Student: The target is a proteinase inhibitor I42 chagasin domain-containing protein from Micromonosporaceae.

Target sequence: MAELELDKDAAGGTHRAATGDTVVISLPETPTTGYRWALDAYDPQVLRLDGDEFSPAGAGLGAGGARRFRFVAVGPGTTPVRLARRREWVGGGAERFDTTVQVTDPDGA

Starting binder: DEDIENFIGFLATQLYRFVKNKKLIRELYKEGKKKKPKTPEEAINIFLEIFKKKDKKNYKKYSKEFRKKVKEILKLIQ

Predicted structure:
């Protein structure tokens, strides 16, 4: 069982994991703006979302940090993972993060 | 300034978690910005005043817990 850590630099890429691995996507966020990363698309037969949490990097109004989304790879397949940073009460127009995760069964390694 | 306008957006986002009414929240955001508060405390008071005027029922139900949640978050980042 391994942990695949992806950050903003993973955008547009394809990343491999084995069934049973943890996949963590960590993206910059400033929560006192009301913008938050939201998960728009993934295949729940391939990845299961276990949750998200915020890790602050500093103090004060306007201080930033990282929002971390934690998945478990639960079945073989390929899925996009698409997130958007938005205010939930506003439609349209958002900073986006798109990546691809390929999950295979752990075999003879 | 931009920090206070962003903070009003934060208040809107936090209230949305109590009251799932996008139209109301958008109205509160727009009117709160028009009042041009200068401090976070002034922004909170103005936001709650507008909330009370537009939806007295939900204001009575959620205003105390909303204010508590906002203050808890501010303490964690200060």
């Amino acid at each position: 069982m391994a942990e695949l850590e992806l950050d903003k630099d993973a955008a547009g890429g394809t990343h491999r994991a084995a069934t049973g691995d943890t996949v963590v996507i960590s993206l910059p966020e400033t929560p006192t703006t009301g913008y938050r990363w939201a998960l728009d698309a993934y295949d729940p037969q391939v990845l299961r979302l276990d949750g998200d949490e915020f890790s602050p990097a500093g103090a004060g109004l306007g201080a930033g940090g990282a929002r971390r989304f934690r998945f478990v790879a639960v079945g073989p397949g390929t899925t996009p993972v698409r997130l958007a940073r938005r205010r939930e009460w506003v439609g349209g127009g958002a900073e986006r993060f798109d990546t691809t995760v390929q999950v295979t069964d752990p075999d003879g390694a | 300034d931009e920090d206070i306008e962003n903070f009003i957006g934060f208040l809107a986002t936090q209230l949305y978690r109590f009251v799932k009414n996008k139209k109301l929240i958008r109205e509160l955001y727009k009117e709160g910005k028009k009042k041009k508060p200068k401090t976070p405390e002034e922004a909170i008071n103005i936001f709650l005043e507008i909330f009370k005027k537009k939806d007295k029922k939900n204001y009575k139900k959620y205003s105390k817990e909303f204010r508590k949640k906002v203050k808890e978050i501010l303490k964690l980042i200060q």

All structures and binding effects here are computed predictions, not experimental findings.

The first candidate puts R17D into the binder. What happens?

Tutor: R17 is in helix 1, and its contacts are unknown because the starting binder has no reliable placement on the target. The mutation brings a large predicted gain. D17 forms a salt bridge with target R36, which suggests that reversing the charge turns a repulsion into an attraction. This candidate becomes the template, the design on which further mutations are made.

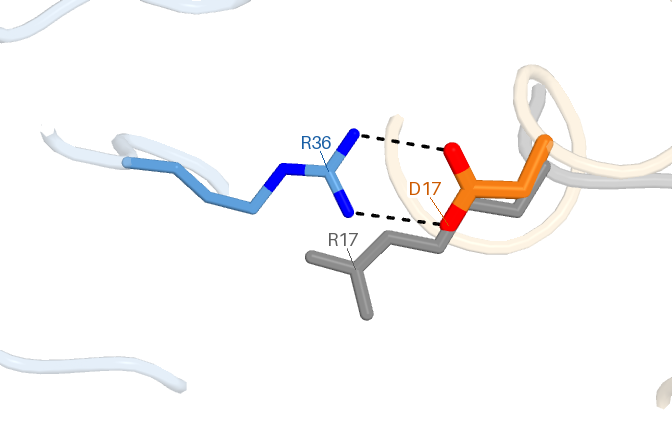
Binder R17D beside target R36, with the old side chain gray, the new one orange and the target blue. Each close-up shows one of several predicted models, with close polar atoms joined by dashes; a bond that most other predictions lack is treated as absent in the text.

Student: What about K36E in the binder?

Tutor: K36 sits in a loop with no lasting target contact. Predicted binding is essentially unchanged, and the template stays. The glutamate finds no steady partner either, so charge probably matters little here.

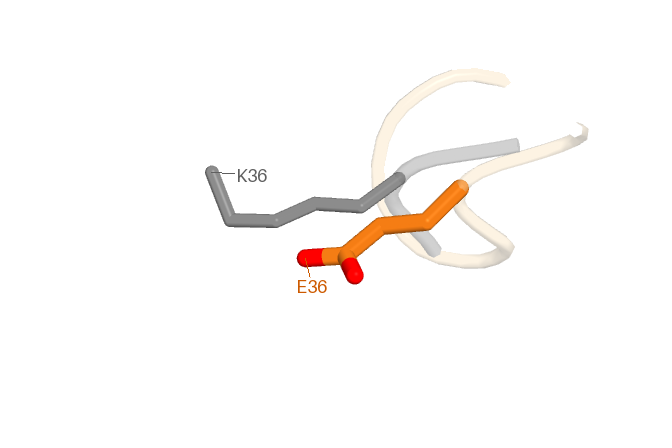
Binder K36E, with no target residue near enough to draw.

Student: How does I73F fare?

Tutor: I73, in helix 4, has no consistent contact with the target. The modelled interface improves, and F73 joins the template. Its ring lies against target P31, T32 and F54, apparently reaching a largely nonpolar patch that isoleucine cannot. Binder L76 also meets target P56, and binder I77 meets target L61, although binder D17 now sits near the like charge of target E88.

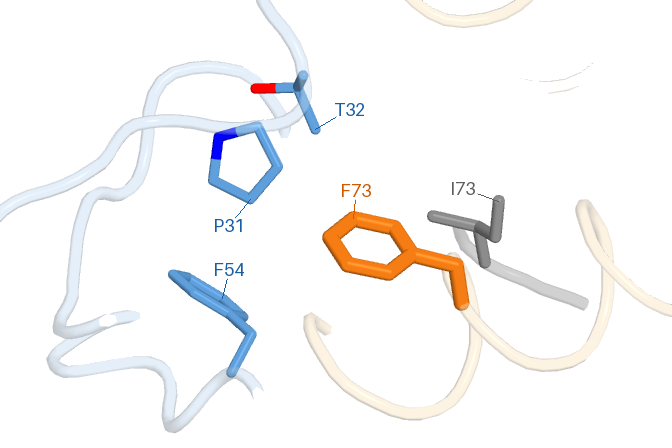
Binder I73F with target P31, T32 and F54.

Student: And D3E?

Tutor: D3, early in helix 1, rests against target L61. There is no clear predicted gain or loss, so the template keeps D3. Glutamate holds that contact and adds a hydrogen bond to the backbone of target G62, perhaps worth little when water can compete for it.

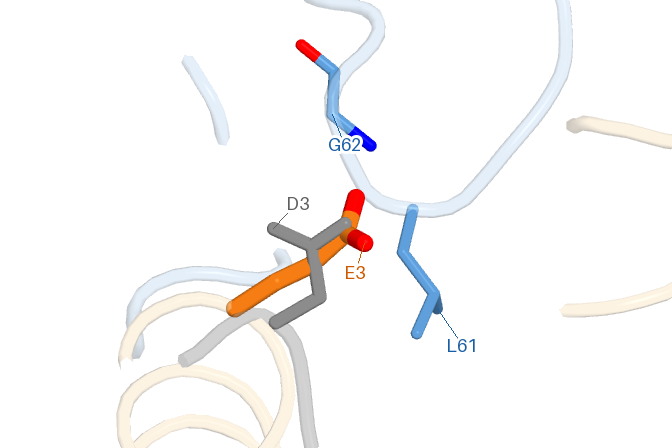
Binder D3E with target L61 and G62.

Student: What comes of combining D3L, G9A and A12M?

Tutor: All are in helix 1. D3 touches target L61, G9 grazes target T33, G34, R87 and W89, and A12 leans on W89. Predicted binding is improved, and all three enter the template.

L3 only brushes target L61 and G62, A9 settles against target R87 and W89, and M12 stays on W89. Binder Y16 leaves W89, binder Y29 loses a hydrogen bond to R87, and binder D17 is no longer close to target E88. A snugger fit around the tryptophan may explain the gain, but no single mutation can take the credit.

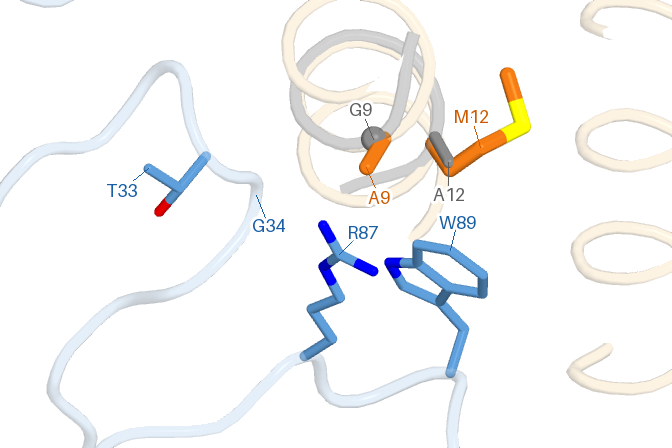
Binder G9A and A12M with target T33, G34, R87 and W89.

Student: What does N6Y do?

Tutor: N6, in helix 1, touches target T33 and hydrogen-bonds to target R87. The modelled interface deteriorates sharply, so N6 stays. Tyrosine keeps the T33 contact but not the bond. Binder L3 gains contact with target L61, but binder A9 leaves R87 and binder F7 loses its backbone hydrogen bond with target T32. The ring seems too bulky for a site that suits a small polar amide.

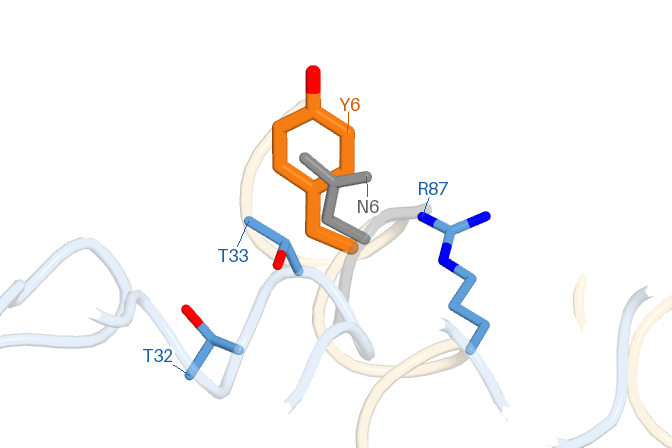
Binder N6Y with target T32, T33 and R87.

Student: How about F10L?

Tutor: F10 lies against target P31 and T32 from helix 1. This is a large predicted loss, and the template keeps F10. The candidate has no dependable placement, so its contacts cannot be described. Aromatic rings stack well on proline, and the smaller, branched leucine probably cannot supply that flat surface.

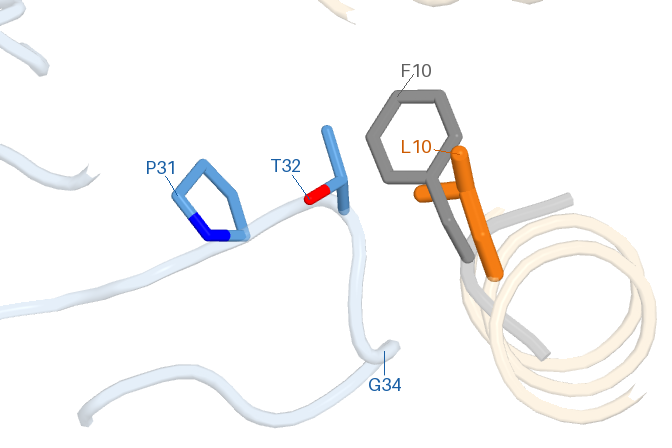
Binder F10L with target P31, T32 and G34.

Student: What happens with A9R?

Tutor: A9 nestles against target R87 and W89. Predicted binding is greatly reduced, and alanine remains. The arginine touches W89 but brings its positive charge close to R87. The hydrogen bonds from binder N6 to R87 and from binder F7 to target T32 disappear. Binder L3 gains target L61 and binder R26 bonds to the backbone of target V90, but repulsion and crowding likely outweigh those additions.

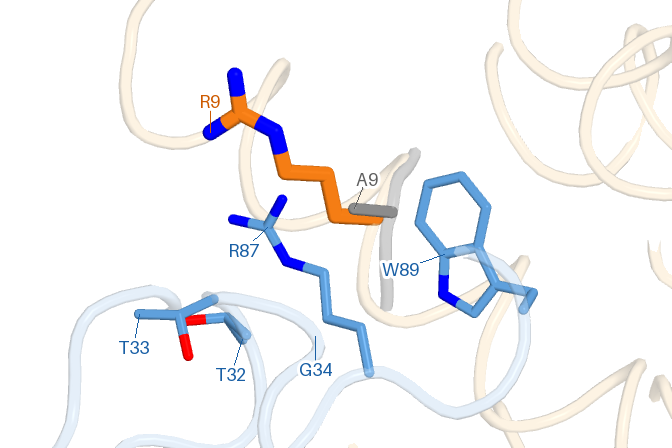
Binder A9R with target T32, T33, G34, R87 and W89.

Student: And the candidate with D17E?

Tutor: D17 holds the salt bridge to target R36. The result is a predicted loss, so the template retains aspartate. E17 only skims R36, and the loss comes even though binder L3 gains target L61 and binder K69 is no longer near the like charge of R36. Since the charge at position 17 is the same, the extra methylene probably misplaces the carboxylate.

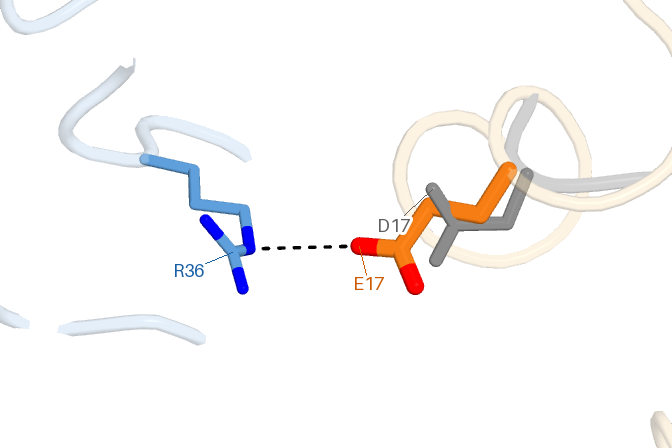
Binder D17E with target R36.

Student: What is the effect of P40A?

Tutor: P40, in helix 3, touches target L61. The modelled interface holds steady, and the template is kept. Alanine makes the same contact, suggesting that the proline ring is not essential.

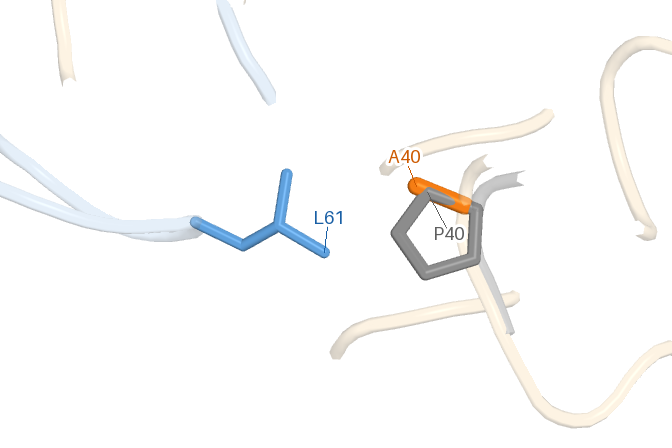
Binder P40A with target L61.

Student: And Q78L?

Tutor: Q78, at the binder's C-terminal tip, brushes target A59. Predicted binding stays about level, so the mutation is not carried forward. Leucine lies against target G60, and binder L3 gains target L61. A mobile chain end may get little from added contact.

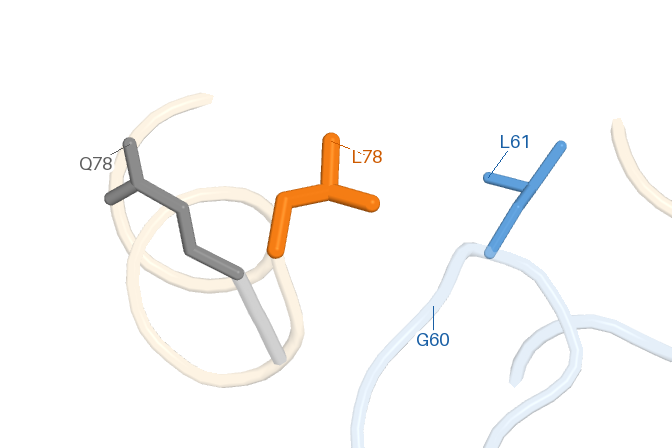
Binder Q78L with target G60 and L61.

Student: What comes of combining N6Q, D17E and L76Y?

Tutor: N6 touches target T33 and bonds to target R87, D17 pairs with target R36, and L76 in helix 4 rests on target P56. Together the mutations give a large predicted loss, and none is kept.

Q6 retains T33 but loses the bond, and E17 has no stable contact. Y76 touches target F54 and P56 and hydrogen-bonds to the F54 backbone. Binder T13 and K69 draw away from R36, and binder F73 from target T32. The lost polar contacts are a plausible cause, and D17E is unfavorable alone, but the effects of N6Q and L76Y cannot be separated.

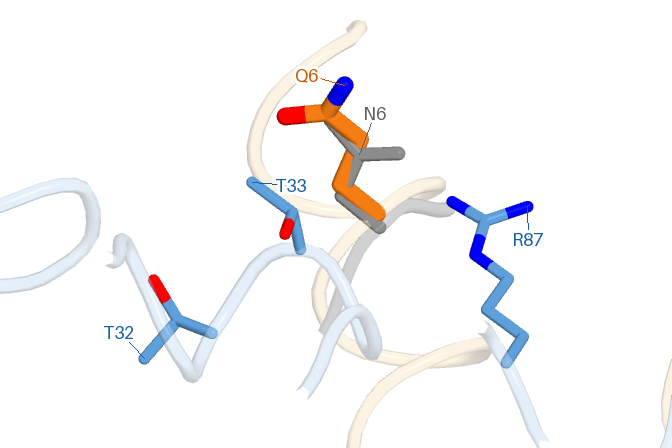
Binder N6Q with target T32, T33 and R87.

Student: How does A9F fare?

Tutor: The template's A9 sits against target R87 and W89. With phenylalanine the modelled interface deteriorates markedly, so A9 stays. The ring touches both and reaches target V90, and binder Y16 regains W89. However, binder T13 no longer fits against target G34, while binder D17 and K20 approach like charges on target E88 and R36, respectively. As with arginine, bulk here probably shifts helix 1 out of its close fit.

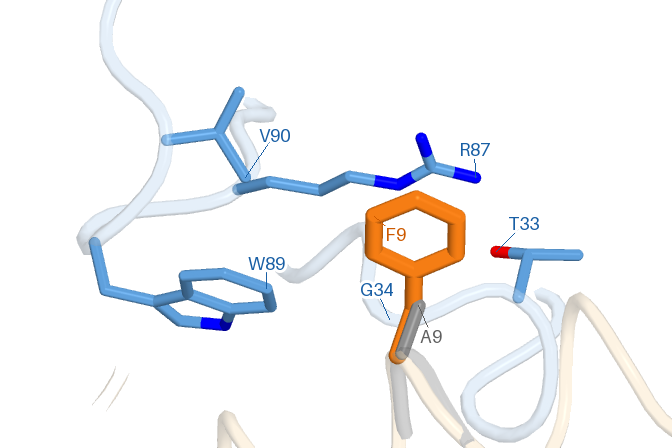
Binder A9F with target T33, G34, R87, W89 and V90.

Student: What about F7Y?

Tutor: F7, in helix 1, touches target L61 and shares a backbone hydrogen bond with target T32. Predicted binding is about the same, and the template keeps F7. Tyrosine retains L61 without that bond, while binder L3 gains contact with L61 and binder P40 loses it. Either ring seems able to cover the leucine, though the contacts do not explain why losing the bond costs so little.

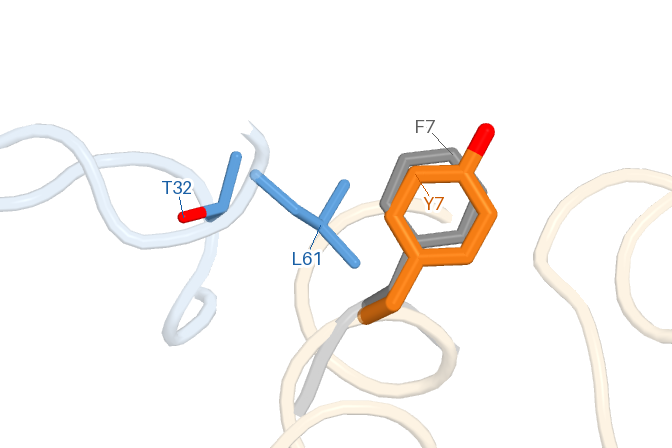
Binder F7Y with target T32 and L61.

Student: What does K22E do?

Tutor: K22, in helix 2, lies along target W89 and hydrogen-bonds to the backbone of target E88. No real predicted gain or loss follows, and the template stands. Glutamate drops the bond but still touches W89, so that bond appears dispensable.

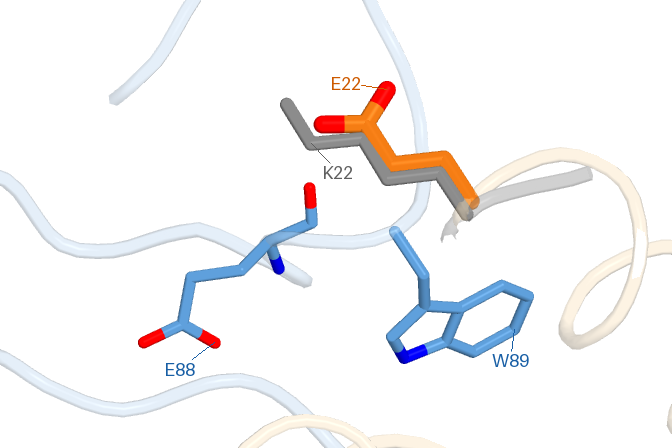
Binder K22E with target E88 and W89.

Student: And I77D?

Tutor: I77, in helix 4, contacts target L61 and makes a backbone-to-backbone hydrogen bond with target G60. Predicted binding is strongly reduced, so I77 remains. Aspartate makes no lasting contact. Binder P40 also leaves L61, binder L76 leaves target P56, and binder F7 loses its bond with target T32. A charged group that prefers water probably loosens this whole nonpolar region.

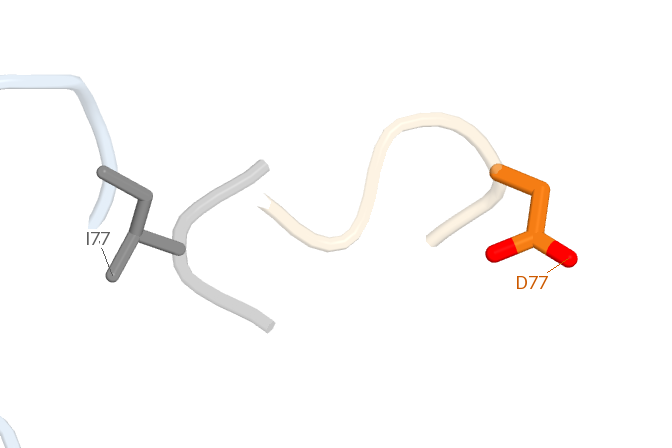
Binder I77D, with the old binder laid onto the new pose and no target residue near enough to draw.

Student: What happens with T13E?

Tutor: T13, in helix 1, fits against target G34 and R36 and hydrogen-bonds to the G34 backbone and to target W89. The predicted loss is large, and the template keeps threonine.

Glutamate touches target R36, R87 and E88, forms a salt bridge with R36, and has hydrogen bonds involving R36, W89 and the E88 backbone. Yet it gives up G34 and sits near the negative charge of E88, while binder A9 loses R87 and W89. The longer, charged side chain likely makes its new contacts at the expense of the close fit around it.

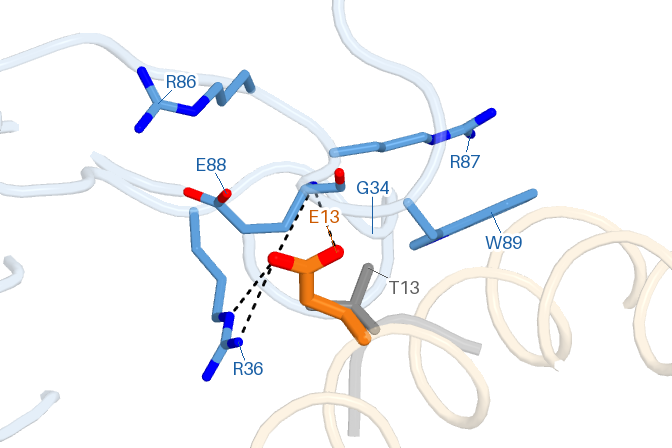
Binder T13E with target G34, R36, R86, R87, E88 and W89.

Student: How about R26Q?

Tutor: R26, in helix 2, rests on target W89 and hydrogen-bonds to its backbone. The modelled interface is effectively unchanged, and the template stays. Glutamine preserves both interactions, so a positive charge seems unnecessary here. Binder D17 also comes near target E88, with no evident cost.

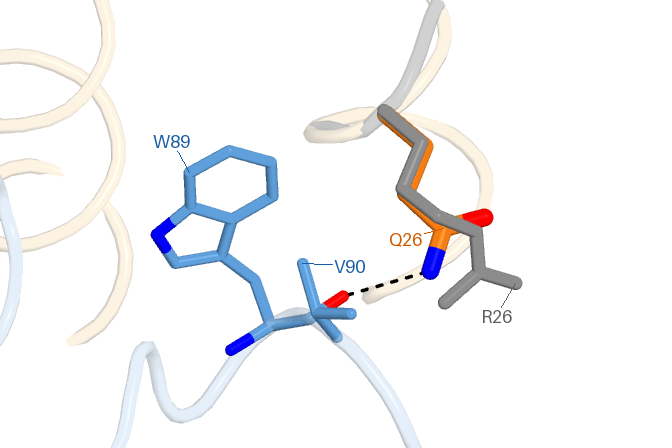
Binder R26Q with target W89 and V90.

Student: Which design comes out best overall?

Tutor: It is the template carrying D3L, G9A, A12M, R17D and I73F. Its predicted binding is greatly improved over the start, and its interface is modelled with confidence.

Final binder: DELIENFIAFLMTQLYDFVKNKKLIRELYKEGKKKKPKTPEEAINIFLEIFKKKDKKNYKKYSKEFRKKVKEFLKLIQ

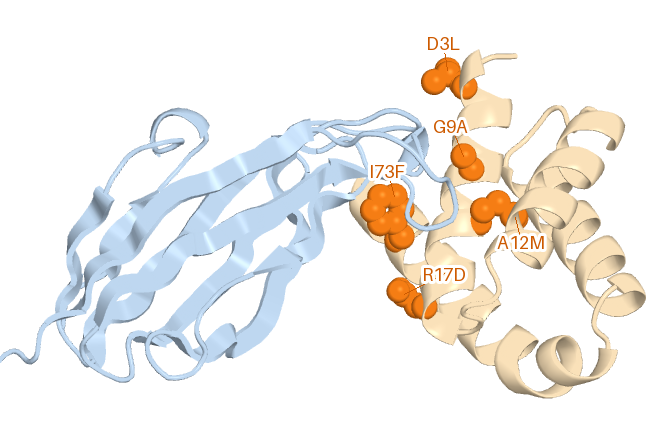
The final complex, with the target pale blue, the binder pale orange and side chains that differ from the start as orange spheres.

Student: So what does this target want from a binder?

Tutor: The predictions favor a closely fitted helix 1. That means a small amide at binder position 6 for target R87, alanine at 9 against target R87 and W89, an aromatic ring at 10 on target P31 and T32, threonine at 13 beside target G34, and aspartate at 17 for target R36.

They also favor nonpolar support around that helix. Binder F73 covers target P31, T32 and F54, binder L76 meets target P56, and binder F7, P40 and I77 gather around target L61. On the other side, binder M12, K22, I25, R26 and Y29 surround target W89. The single mutations tried at binder positions 3, 7, 22, 26, 36, 40 and 78 make little predicted difference.

In the binder, the predictions argue against bulk at 6 or 9, leucine at 10, glutamate at 13, arginine or the longer acid at 17, and an acid at 77. Extra contacts bring no predicted benefit when they come at the cost of the close fit of helix 1.